User: The target is an Eco29kI family restriction endonuclease from Gammaproteobacteria.

Target sequence: MYALYYTGHYSLYDEYSRINRLAYNLPIYVGKAVPAGWRQSRISDHETRAGSELSNRIREHGRNIAKTSNLDLCDFSCRFVIFEATGSDMISTVEAALIKIYKPLWNTVVDGFGNHTPGAGRFAQAKSDWDVIHPGREWAEKCTGVHSEPYFIEERIKQYFSKSNFT

Starting minibinder: QLRAELKGEVEPLDNAGKLDFYVEFESVEELDDGSQLYRGRVAAKPKDDDDDDDDAEPEFFDSELRVKDD

Computed backbone of the complex, before any changes:
């Protein structure tokens, strides 16, 4: 598991700079991935040196944020939340709990951050709400389907921050 | 009601994208109040490019997650 935190001043996200100022209190995104196996399994460690699912997800997120026209990668931080081995089937339960409790903006209001490029010939679909608000991902800019109007996404974001539970 | 409290250090995302991660340890225990406490340590090193950096000391990231469903 991992959590992403925003601390910048993008106009719609400005509340995060206050919420996360002294401590990282509210994630913008929660995702699931596992690191490579135990460090102490060195004899069979070829898998751990080939890169982990966690490393790949974090790097992909960094690339996606860096491609946007309106977000800066330096305004993001990551917390690693590890629960695996005997509890790997618990990861989905823990993820659901974190999403239910924290209601991260990118999990609950602005969908699509975690999406991958469509397969060949599938660019007739609409790009995600995330790609509408944060333009820059090249494969999303190829999508030709009718996407949501920015105004409606922006209003949902404003309503999310107008709720009084960010303390 | 499901409750959770997430704690641990953070890493700037631009630096985190340059790391490989390994599980150092993990544990789960039930606390006296019926909550579950998940604890983990992730070891991190710069991504390997076949040089001597394999001898560098890993950076550790500790995390805790307390969960209660009442």
């Amino acid at each position: 598991m991992y959590a992403l935190y925003y601390t910048g001043h993008y106009s719609l996200y400005d509340e995060y700079s206050r919420i996360n100022r002294l401590a990282y209190n509210l994630p913008i995104y929660v995702g699931k991935a596992v690191p490579a196996g135990w460090r102490q399994s060195r004899i069979s460690d070829h898998e751990t040196r080939a890169g982990s699912e966690l490393s790949n997800r974090i790097r992909e997120h960094g690339r996606n944020i860096a491609k946007t026209s309106n977000l800066d990668l330096c305004d993001f931080s990551c917390r690693f939340v590890i629960f695996e081995a005997t509890g790997s089937d618990m990861i989905s339960t823990v993820e659901a709990a974190l999403i239910k409790i924290y209601k991260p903006l990118w999990n609950t209001v602005v969908d699509g951050f975690g999406n991958h490029t469509p397969g060949a010939g599938r660019f007739a679909q609409a790009k995600s709400d995330w790609d509408v608000i944060h333009p820059g991902r090249e494969w999303a800019e190829k999508c030709t389907g009718v996407h949501s109007e920015p105004y409606f996404i922006e209003e949902r974001i404003k309503q999310y921050f107008s709720k009084s539970n960010f303390t | 009601q499901l409750r959770a409290e997430l704690k641990g250090e953070v890493e700037p995302l631009d630096n985190a994208g340059k790391l490989d991660f390994y599980v150092e340890f993990e544990s789960v225990e039930e606390l006296d109040d019926g909550s579950q406490l998940y604890r983990g340590r992730v070891a991190a090193k710069p991504k390997d490019d076949d040089d001597d950096d394999d001898d560098a000391e890993p950076e550790f990231f500790d995390s805790e997650l307390r969960v209660k469903d009442d």

Model: All structures and binding outcomes here are computed predictions, not assay measurements.

User: The first variant is Leu19→Gly/Phe25→Tyr/Val28→Glu/Leu65→Ile. Binder Leu19 makes a backbone hydrogen bond to target Ser55, Phe25 grazes target Trp38, Val28 has no stable partner, and Leu65 rests on target Val81 and Leu98. Would you keep it or drop it?

Model: Drop it; predicted binding suffers. Ile65 adds target Phe83 and Val94, and Gly19 bonds to target Arg59 instead. However, binder Phe21 and Val23 lose their hold on target Pro35, Ala36 and Trp38, perhaps because a flexible glycine loosens their strand.

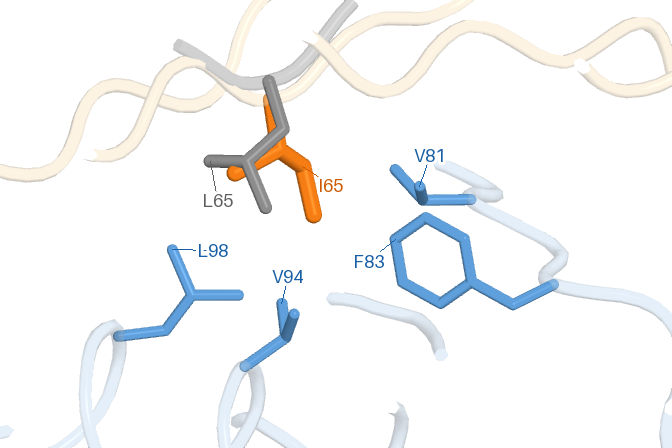
Leu65→Ile, with the old side chain gray, the new one orange, and target Val81, Phe83, Val94 and Leu98 blue. Throughout, dashed lines are the polar contacts of just the one model drawn; the text follows the consensus of the predictions, so the two can differ.

User: Binder Leu2 lies against target Ala97, Lys100 and Ile101, and Val10 against target Tyr24, Ser77, Cys78 and Arg79. Is Leu2→Lys/Val10→Ala predicted to be the better binder?

Model: No, predicted far worse. Lys2 only skims the target helix, and Ala10 retains just target Tyr24. Both loop positions give up hydrophobic packing, so either could be responsible.

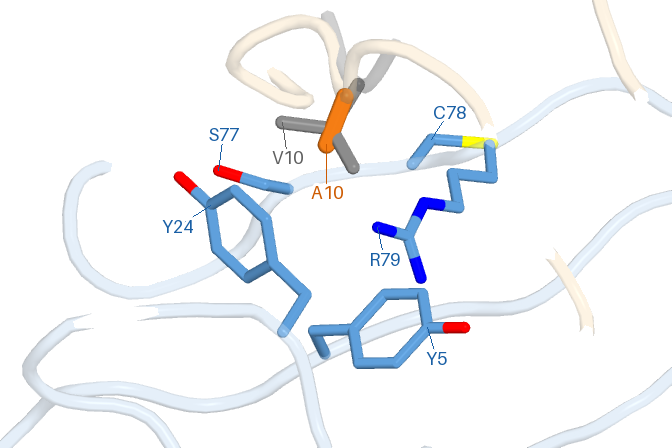
Val10→Ala beside target Tyr5, Tyr24, Ser77, Cys78 and Arg79.

User: Binder loop residue Glu9 brushes target Cys78 and Arg79, while Phe25, on the second strand, brushes target Trp38. How does Glu9→Asp/Phe25→Glu affect the thermodynamic favourability of binding?

Model: It is predicted to go up, and this variant becomes the parent for further changes. Both new residues touch the target only lightly, and binder Val10 loses target Cys78, so the contacts don't explain the gain.

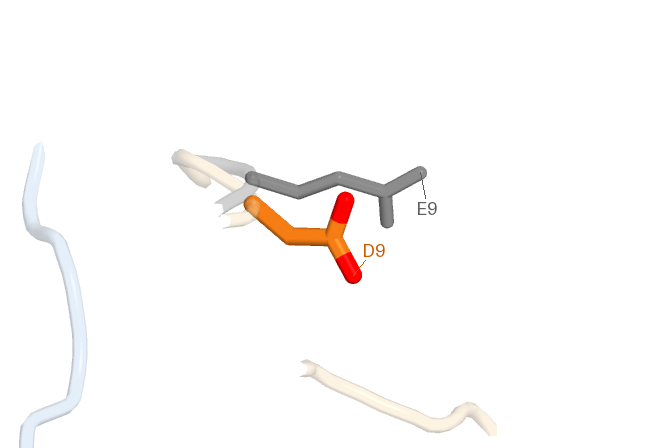
Glu9→Asp, with no target residue near enough to draw.

User: Binder Glu5, Asp9 and Val28 sit at the fringe of the interface, while Leu65 nestles against target Phe83, Val94 and Leu98. Is Glu5→Arg/Asp9→Ala/Val28→Ala/Leu65→Asp better than, worse than or the same as the parent?

Model: Far worse in the prediction, with no reliable bound arrangement. The cost of burying aspartate's charge in a hydrophobic patch is a plausible cause, though that change isn't isolated.

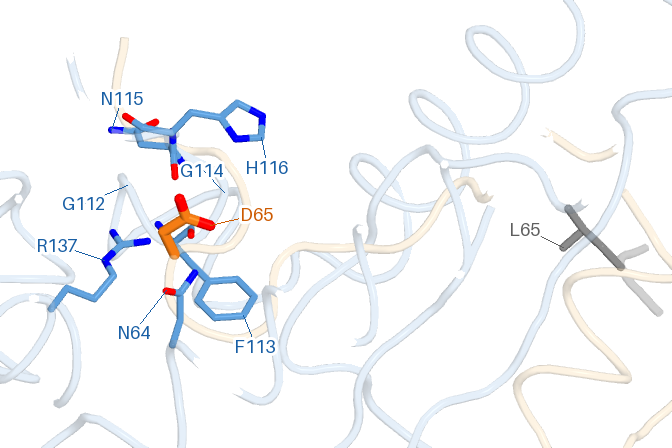
Leu65→Asp overlaid on the parent's pose, near target Asn64, Phe113, His116 and Arg137.

User: In the binder's helix, Leu13 contacts target Leu4, Leu73 and Phe76, and Asp14 also meets that Leu73. Binder Tyr22 covers target Ala36, and Lys47 sits near the like-charged target Arg59. Tell me plainly whether Leu13→Tyr/Asp14→Ile/Tyr22→His/Lys47→Gln helps or harms.

Model: It harms predicted binding greatly, leaving no convincing complex. Tyrosine may be too bulky for the leucine's pocket, but the other changes could contribute.

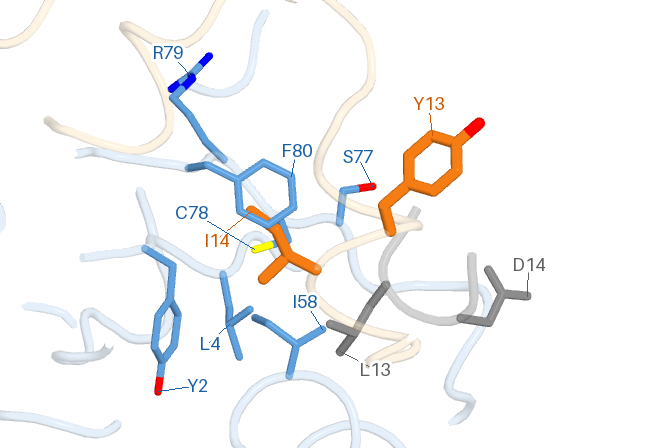
Leu13→Tyr/Asp14→Ile superimposed on the parent's pose, with target Leu4, Ile58, Cys78 and Phe80.

User: Binder Val10 contacts target Tyr24, Ser77 and Arg79, and helical Ala16 just reaches target Ile58 and Phe80. Estimate whether Val10→Ala/Ala16→Leu improves, impairs or maintains binding.

Model: It is expected to impair it. Leu16 gains packing against target Cys78 and Phe80, but Ala10 again holds only target Tyr24. Both variants with Ala10 lose ground, suggesting that valine's branched side chain matters.

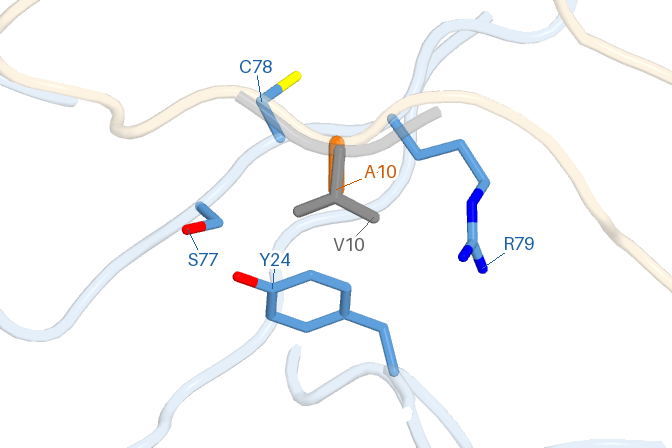
Val10→Ala with target Tyr24, Ser77, Cys78 and Arg79.

User: Leu6, on the binder's first strand, sits among target Arg79, Val81, Leu98 and Tyr102, and Glu11 pairs backbones with target Cys78. Would you keep or drop Leu6→Phe/Glu11→Pro?

Model: Either way; predicted binding hardly shifts, so the parent stays. Phe6 reaches target Tyr2, Ala3 and Phe80, while Pro11 keeps the backbone bond and leans on target Cys78 and Phe80. Proline can still accept a hydrogen bond through its carbonyl, which probably explains why it fits.

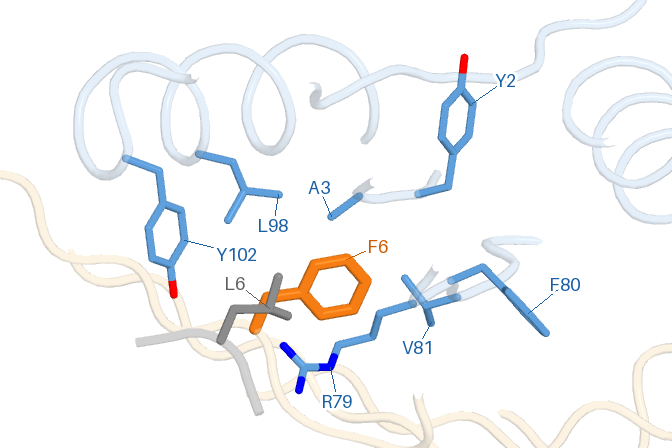
Leu6→Phe among target Tyr2, Arg79, Val81, Leu98 and Tyr102.

User: Binder Leu6 and Leu65 share target Leu98, Leu13 contacts target Leu4, Leu73 and Phe76, and Tyr22 meets target Ala36. Is Leu6→Val/Leu13→Thr/Tyr22→Thr/Leu65→Ala predicted to bind better?

Model: No, predicted much worse, and the binder can't be placed with confidence. Shrinking several hydrophobic anchors together probably removes too much buried surface.

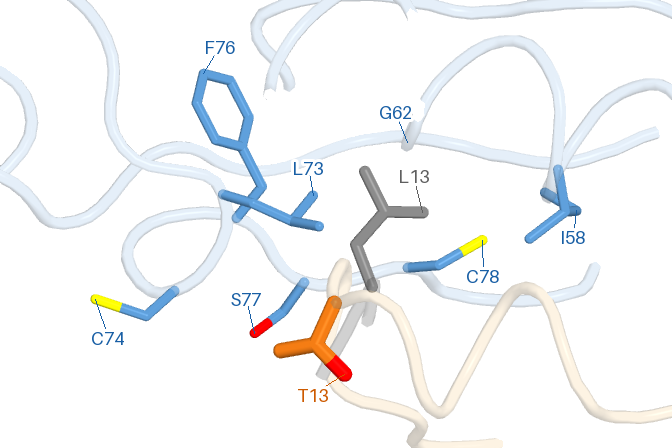
Leu13→Thr laid onto the parent's pose, beside target Ile58, Leu73, Phe76 and Cys78.

User: Binder Val23 contacts target Pro35, Trp38 and Ile82 and pairs backbones with target Ala36; Glu25 grazes target Trp38. What does Val23→Thr/Glu25→Gln do to the favourability of binding?

Model: It is essentially unaffected in the prediction, and the parent stays. Thr23 keeps the backbone bond but sheds the packing, and Gln25 has no lasting contact. Side-chain packing at this edge seems dispensable.

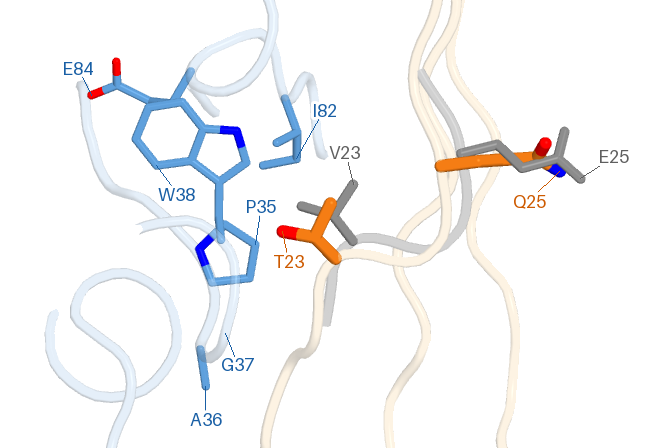
Val23→Thr/Glu25→Gln near target Pro35, Ala36, Trp38 and Ile82.

User: Binder Leu2 rests on target Ala97, Lys100 and Ile101, and Leu19 skims target Ser55. Does Leu2→Met/Leu19→Phe help or harm?

Model: Neither, really, as modelled, so it isn't carried forward. Met2 covers the same residues, and Phe19 makes a backbone hydrogen bond to target Ser55. Methionine apparently supplies the nonpolar surface that leucine does.

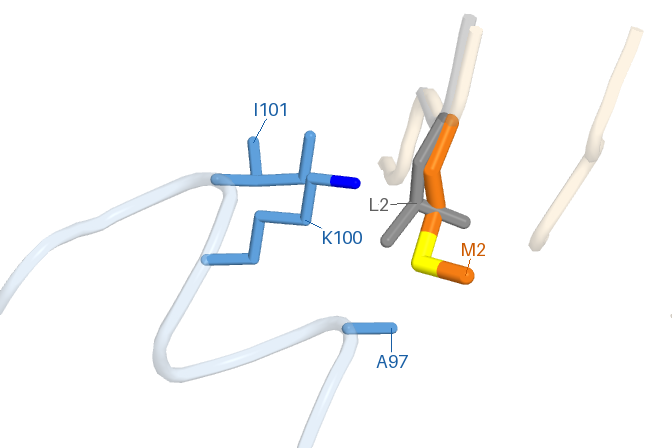
Leu2→Met against target Ala97, Lys100 and Ile101.

User: Binder Lys7 and Asp9 lightly touch target Arg79, Val10 contacts target Tyr24, Ser77 and Arg79, and Phe61 meets target Phe80. Would you expect Lys7→Tyr/Asp9→Met/Val10→Ile/Phe61→Ile to improve, impair or maintain binding?

Model: It is predicted to impair it severely, with no trustworthy pose. Crowding in the binder's loop or loss of its Phe61 ring might matter, but there are no contacts to judge by.

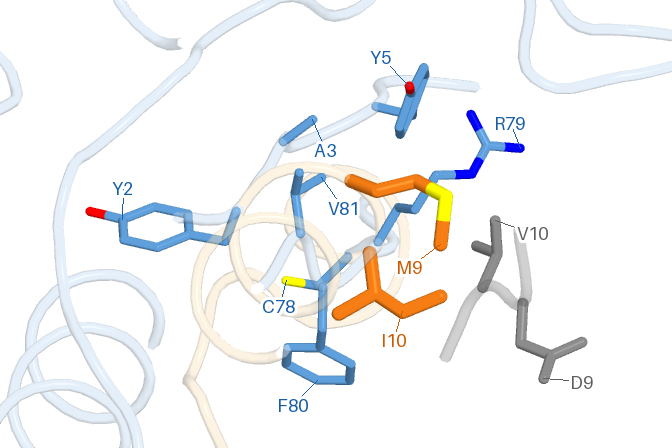
Val10→Ile/Asp9→Met overlaid on the parent's pose, with target Tyr5, Cys78, Arg79 and Phe80.

User: Binder Glu5 grazes target Tyr102, and Tyr38, on the third strand, lies across target Phe83, Met90 and Val94. Keep or drop Glu5→Leu/Tyr38→Val?

Model: Drop it; computed binding suffers. Leu5 remains peripheral, Val38 makes no consistent contact, and binder Glu26 lets go of target Ala85. Valine is probably too short to reach the patch that tyrosine covers.

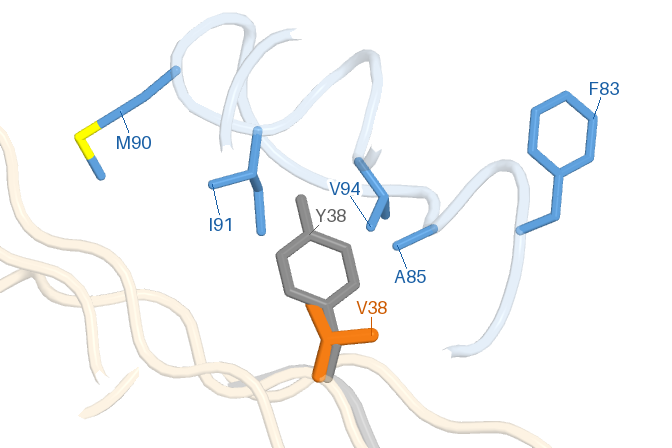
Tyr38→Val with target Phe83, Ala85, Met90, Ile91 and Val94.

User: Binder Ala16 and Gly17 just reach target Ile58, Glu26 hydrogen-bonds to the backbone of target Phe83, Glu84 and Ala85, and Phe61 meets target Phe80. Is Ala16→Phe/Gly17→Trp/Glu26→Tyr/Phe61→Tyr predicted to be the better binder?

Model: No, predicted worse. Phe16 settles against target Ile58, Cys78 and Phe80, and Trp17 along the helix bearing target Arg59. But Tyr26 lacks the hydrogen bonds, and binder Leu13, Phe21 and Leu65 each lose some packing. The large rings may displace existing anchors.

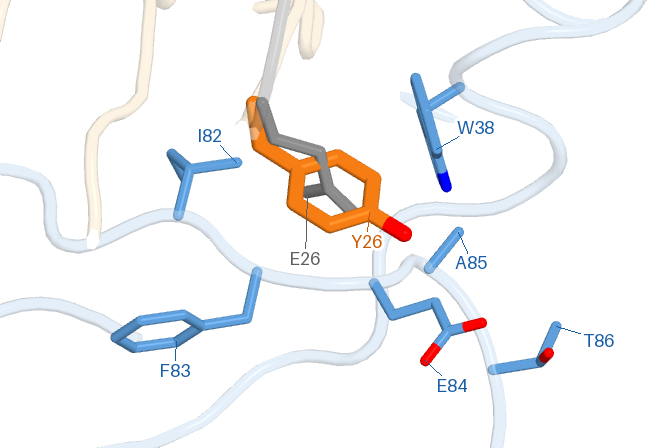
Glu26→Tyr beside target Trp38, Ile82, Phe83, Glu84 and Ala85.

User: Binder Arg3 brushes target Ile101, and Gly8 makes a backbone hydrogen bond to target Arg79. How is the favourability of binding affected by Arg3→Trp/Gly8→Gln?

Model: It goes down sharply in the prediction, and no dependable complex emerges. The loop may need backbone angles that glycine adopts most easily, although the tryptophan can't be ruled out.

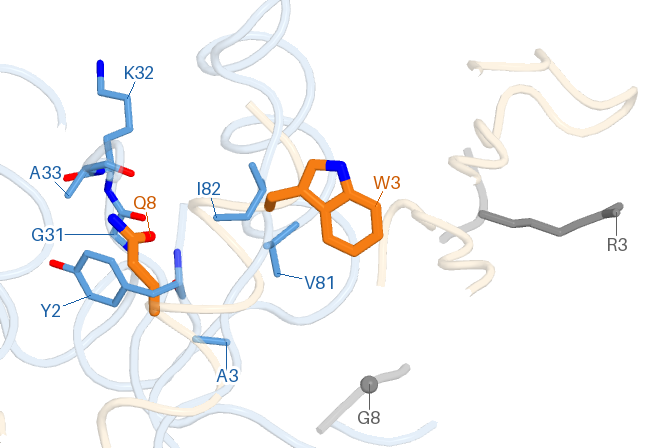
Gly8→Gln/Arg3→Trp superimposed on the parent's pose, near target Tyr2, Lys32, Val81 and Ile82.

User: Binder Leu6 contacts target Arg79, Val81, Leu98 and Tyr102, Lys7 skims target Arg79, Glu11 pairs with target Cys78, and Tyr22 covers target Ala36. Is Leu6→Asn/Lys7→Arg/Glu11→Lys/Tyr22→Leu better, worse or the same?

Model: Far worse, as modelled. Lys11 keeps the backbone pairing, but Asn6 retains only target Arg79, and Leu22 merely grazes target Glu47. A small polar residue at position 6 probably suits its hydrophobic surroundings poorly, though it may not account for the whole loss.

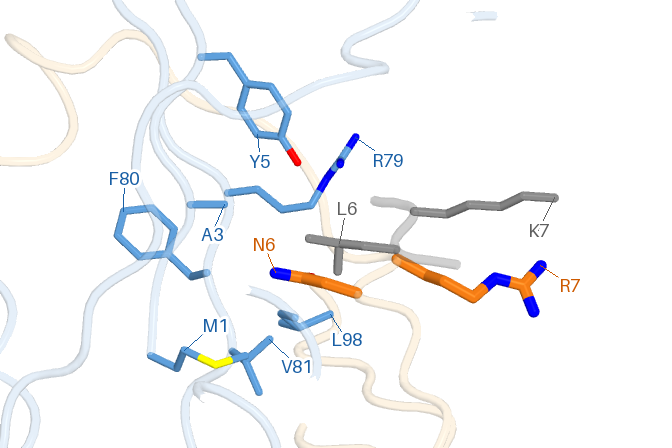
Leu6→Asn/Lys7→Arg with target Arg79, Phe80, Val81 and Leu98.

User: Binder Ala16 brushes target Ile58 and Phe80, Tyr22 covers target Ala36, Val42 contacts target Ile82, and Lys47 lies near target Arg59. Plainly, does Ala16→Gln/Tyr22→Met/Val42→Pro/Lys47→Arg help or harm?

Model: It harms predicted binding badly, leaving the binder's placement uncertain. Proline lacks the amide hydrogen used in strand pairing, so one possibility is that it disrupts the binder's third strand.

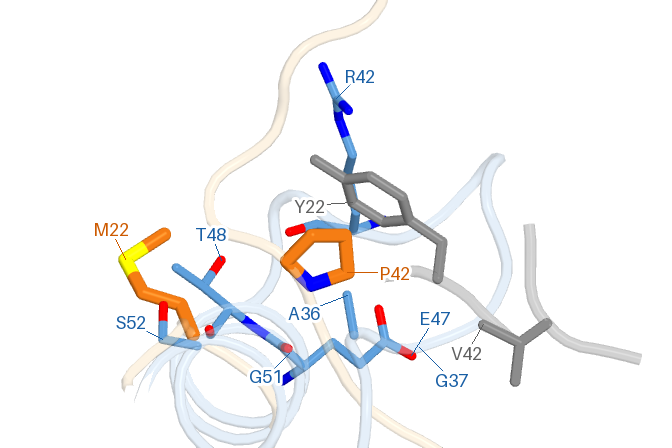
Tyr22→Met/Val42→Pro laid onto the parent's pose, near target Ala36, Arg42, Glu47 and Gly51.

User: Binder Leu6 sits by target Val81 and Leu98, and Glu11 pairs with target Cys78. Binder Gly17 scarcely reaches target Ile58 and Arg59, and Gly40 grazes target Ile82. Estimate whether Leu6→Phe/Glu11→Pro/Gly17→Val/Gly40→Gln improves, impairs or maintains binding.

Model: It is expected to improve it, and this becomes the parent. The pose shifts: Val17 presses against target Ile58 and Arg59, while Gln40 contacts target Val81 and Ile82 and hydrogen-bonds to the latter's backbone. Binder Glu26 loses its bonds to target Glu84 and Ala85. Phe6 and Pro11 repeat their earlier contacts, and that pair alone is neutral, so the gain probably involves filling the space beside one or both glycines.

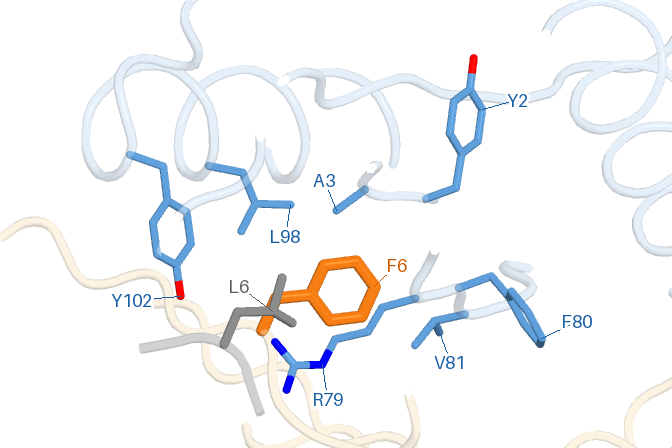
Leu6→Phe surrounded by target Tyr2, Ala3, Arg79, Phe80, Val81 and Leu98.

User: Binder Phe6 spans target Tyr2, Ala3, Arg79 to Val81, and Leu98; Val42 contacts target Phe80 and Ile82; Glu5 and Asp9 are peripheral. Would you keep or drop Glu5→Asn/Phe6→Leu/Asp9→Lys/Val42→Phe?

Model: Drop it; predicted binding suffers heavily. Asn5 bonds to target Tyr102 and Phe42 adds target Val81, but Leu6 holds only target Arg79 and Val81, and binder Leu2 slips off target Lys100 and Ile101. Leu6 serves well in earlier parents, so the other changes probably contribute, perhaps with bulky Phe42 nudging the binder out of place.

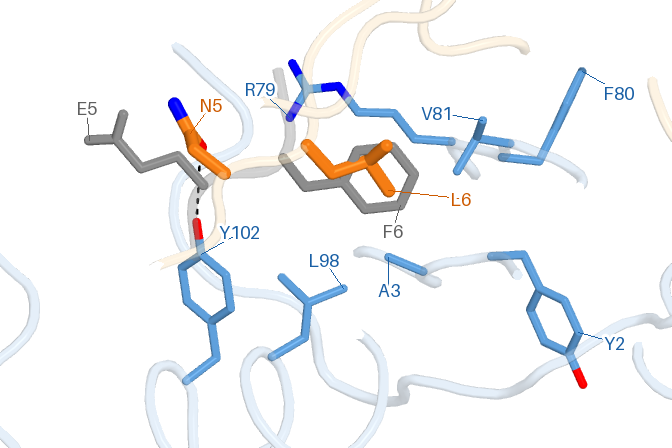
Phe6→Leu/Glu5→Asn with target Tyr2, Arg79, Val81, Leu98 and Tyr102.

User: Which design comes out best, and what does this target want?

Model: The best carries Leu6→Phe/Glu9→Asp/Glu11→Pro/Gly17→Val/Phe25→Glu/Gly40→Gln. It is predicted to bind far better than the start, with a confidently modelled interface.

Final sequence: QLRAEFKGDVPPLDNAVKLDFYVEEESVEELDDGSQLYRQRVAAKPKDDDDDDDDAEPEFFDSELRVKDD

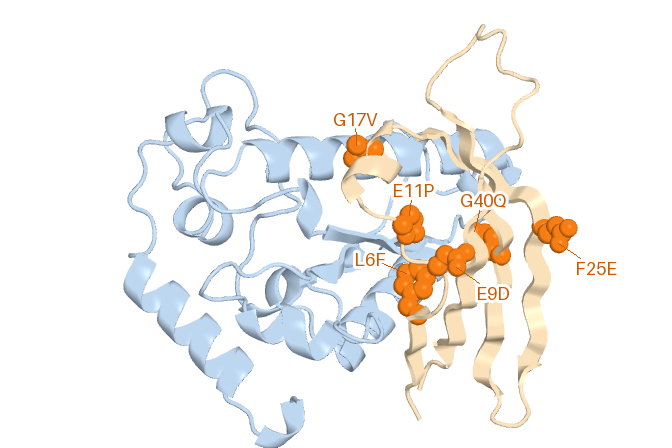
The final complex, with the target pale blue, the binder pale orange, and side chains that differ from the start as orange spheres.

The predictions favor a binder that follows the target from Phe76 to Ile82, hydrogen-bonding to its backbone through binder positions 11, 13, 40 and 63, with hydrophobic packing on either side.

On the binder, they favor leucine or methionine at 2, leucine or phenylalanine at 6, valine at 10 and leucine at 13. Binder Tyr38 and Leu65 cover the patch around target Phe83 and Val94, while binder Phe21, Val42 and Phe61 surround target Phe80. Binder Val17 and Gln40 are favored together, alongside Phe6 and Pro11. Asp9 and Glu25 are favored as a pair for unclear reasons, and position 23 tolerates threonine.

Because the changes come in groups, the warnings are inferences. The predictions favor keeping binder Gly8 and avoiding small, polar or charged replacements for the hydrophobic anchors, proline in the third strand, and large rings that add contacts at the expense of existing ones.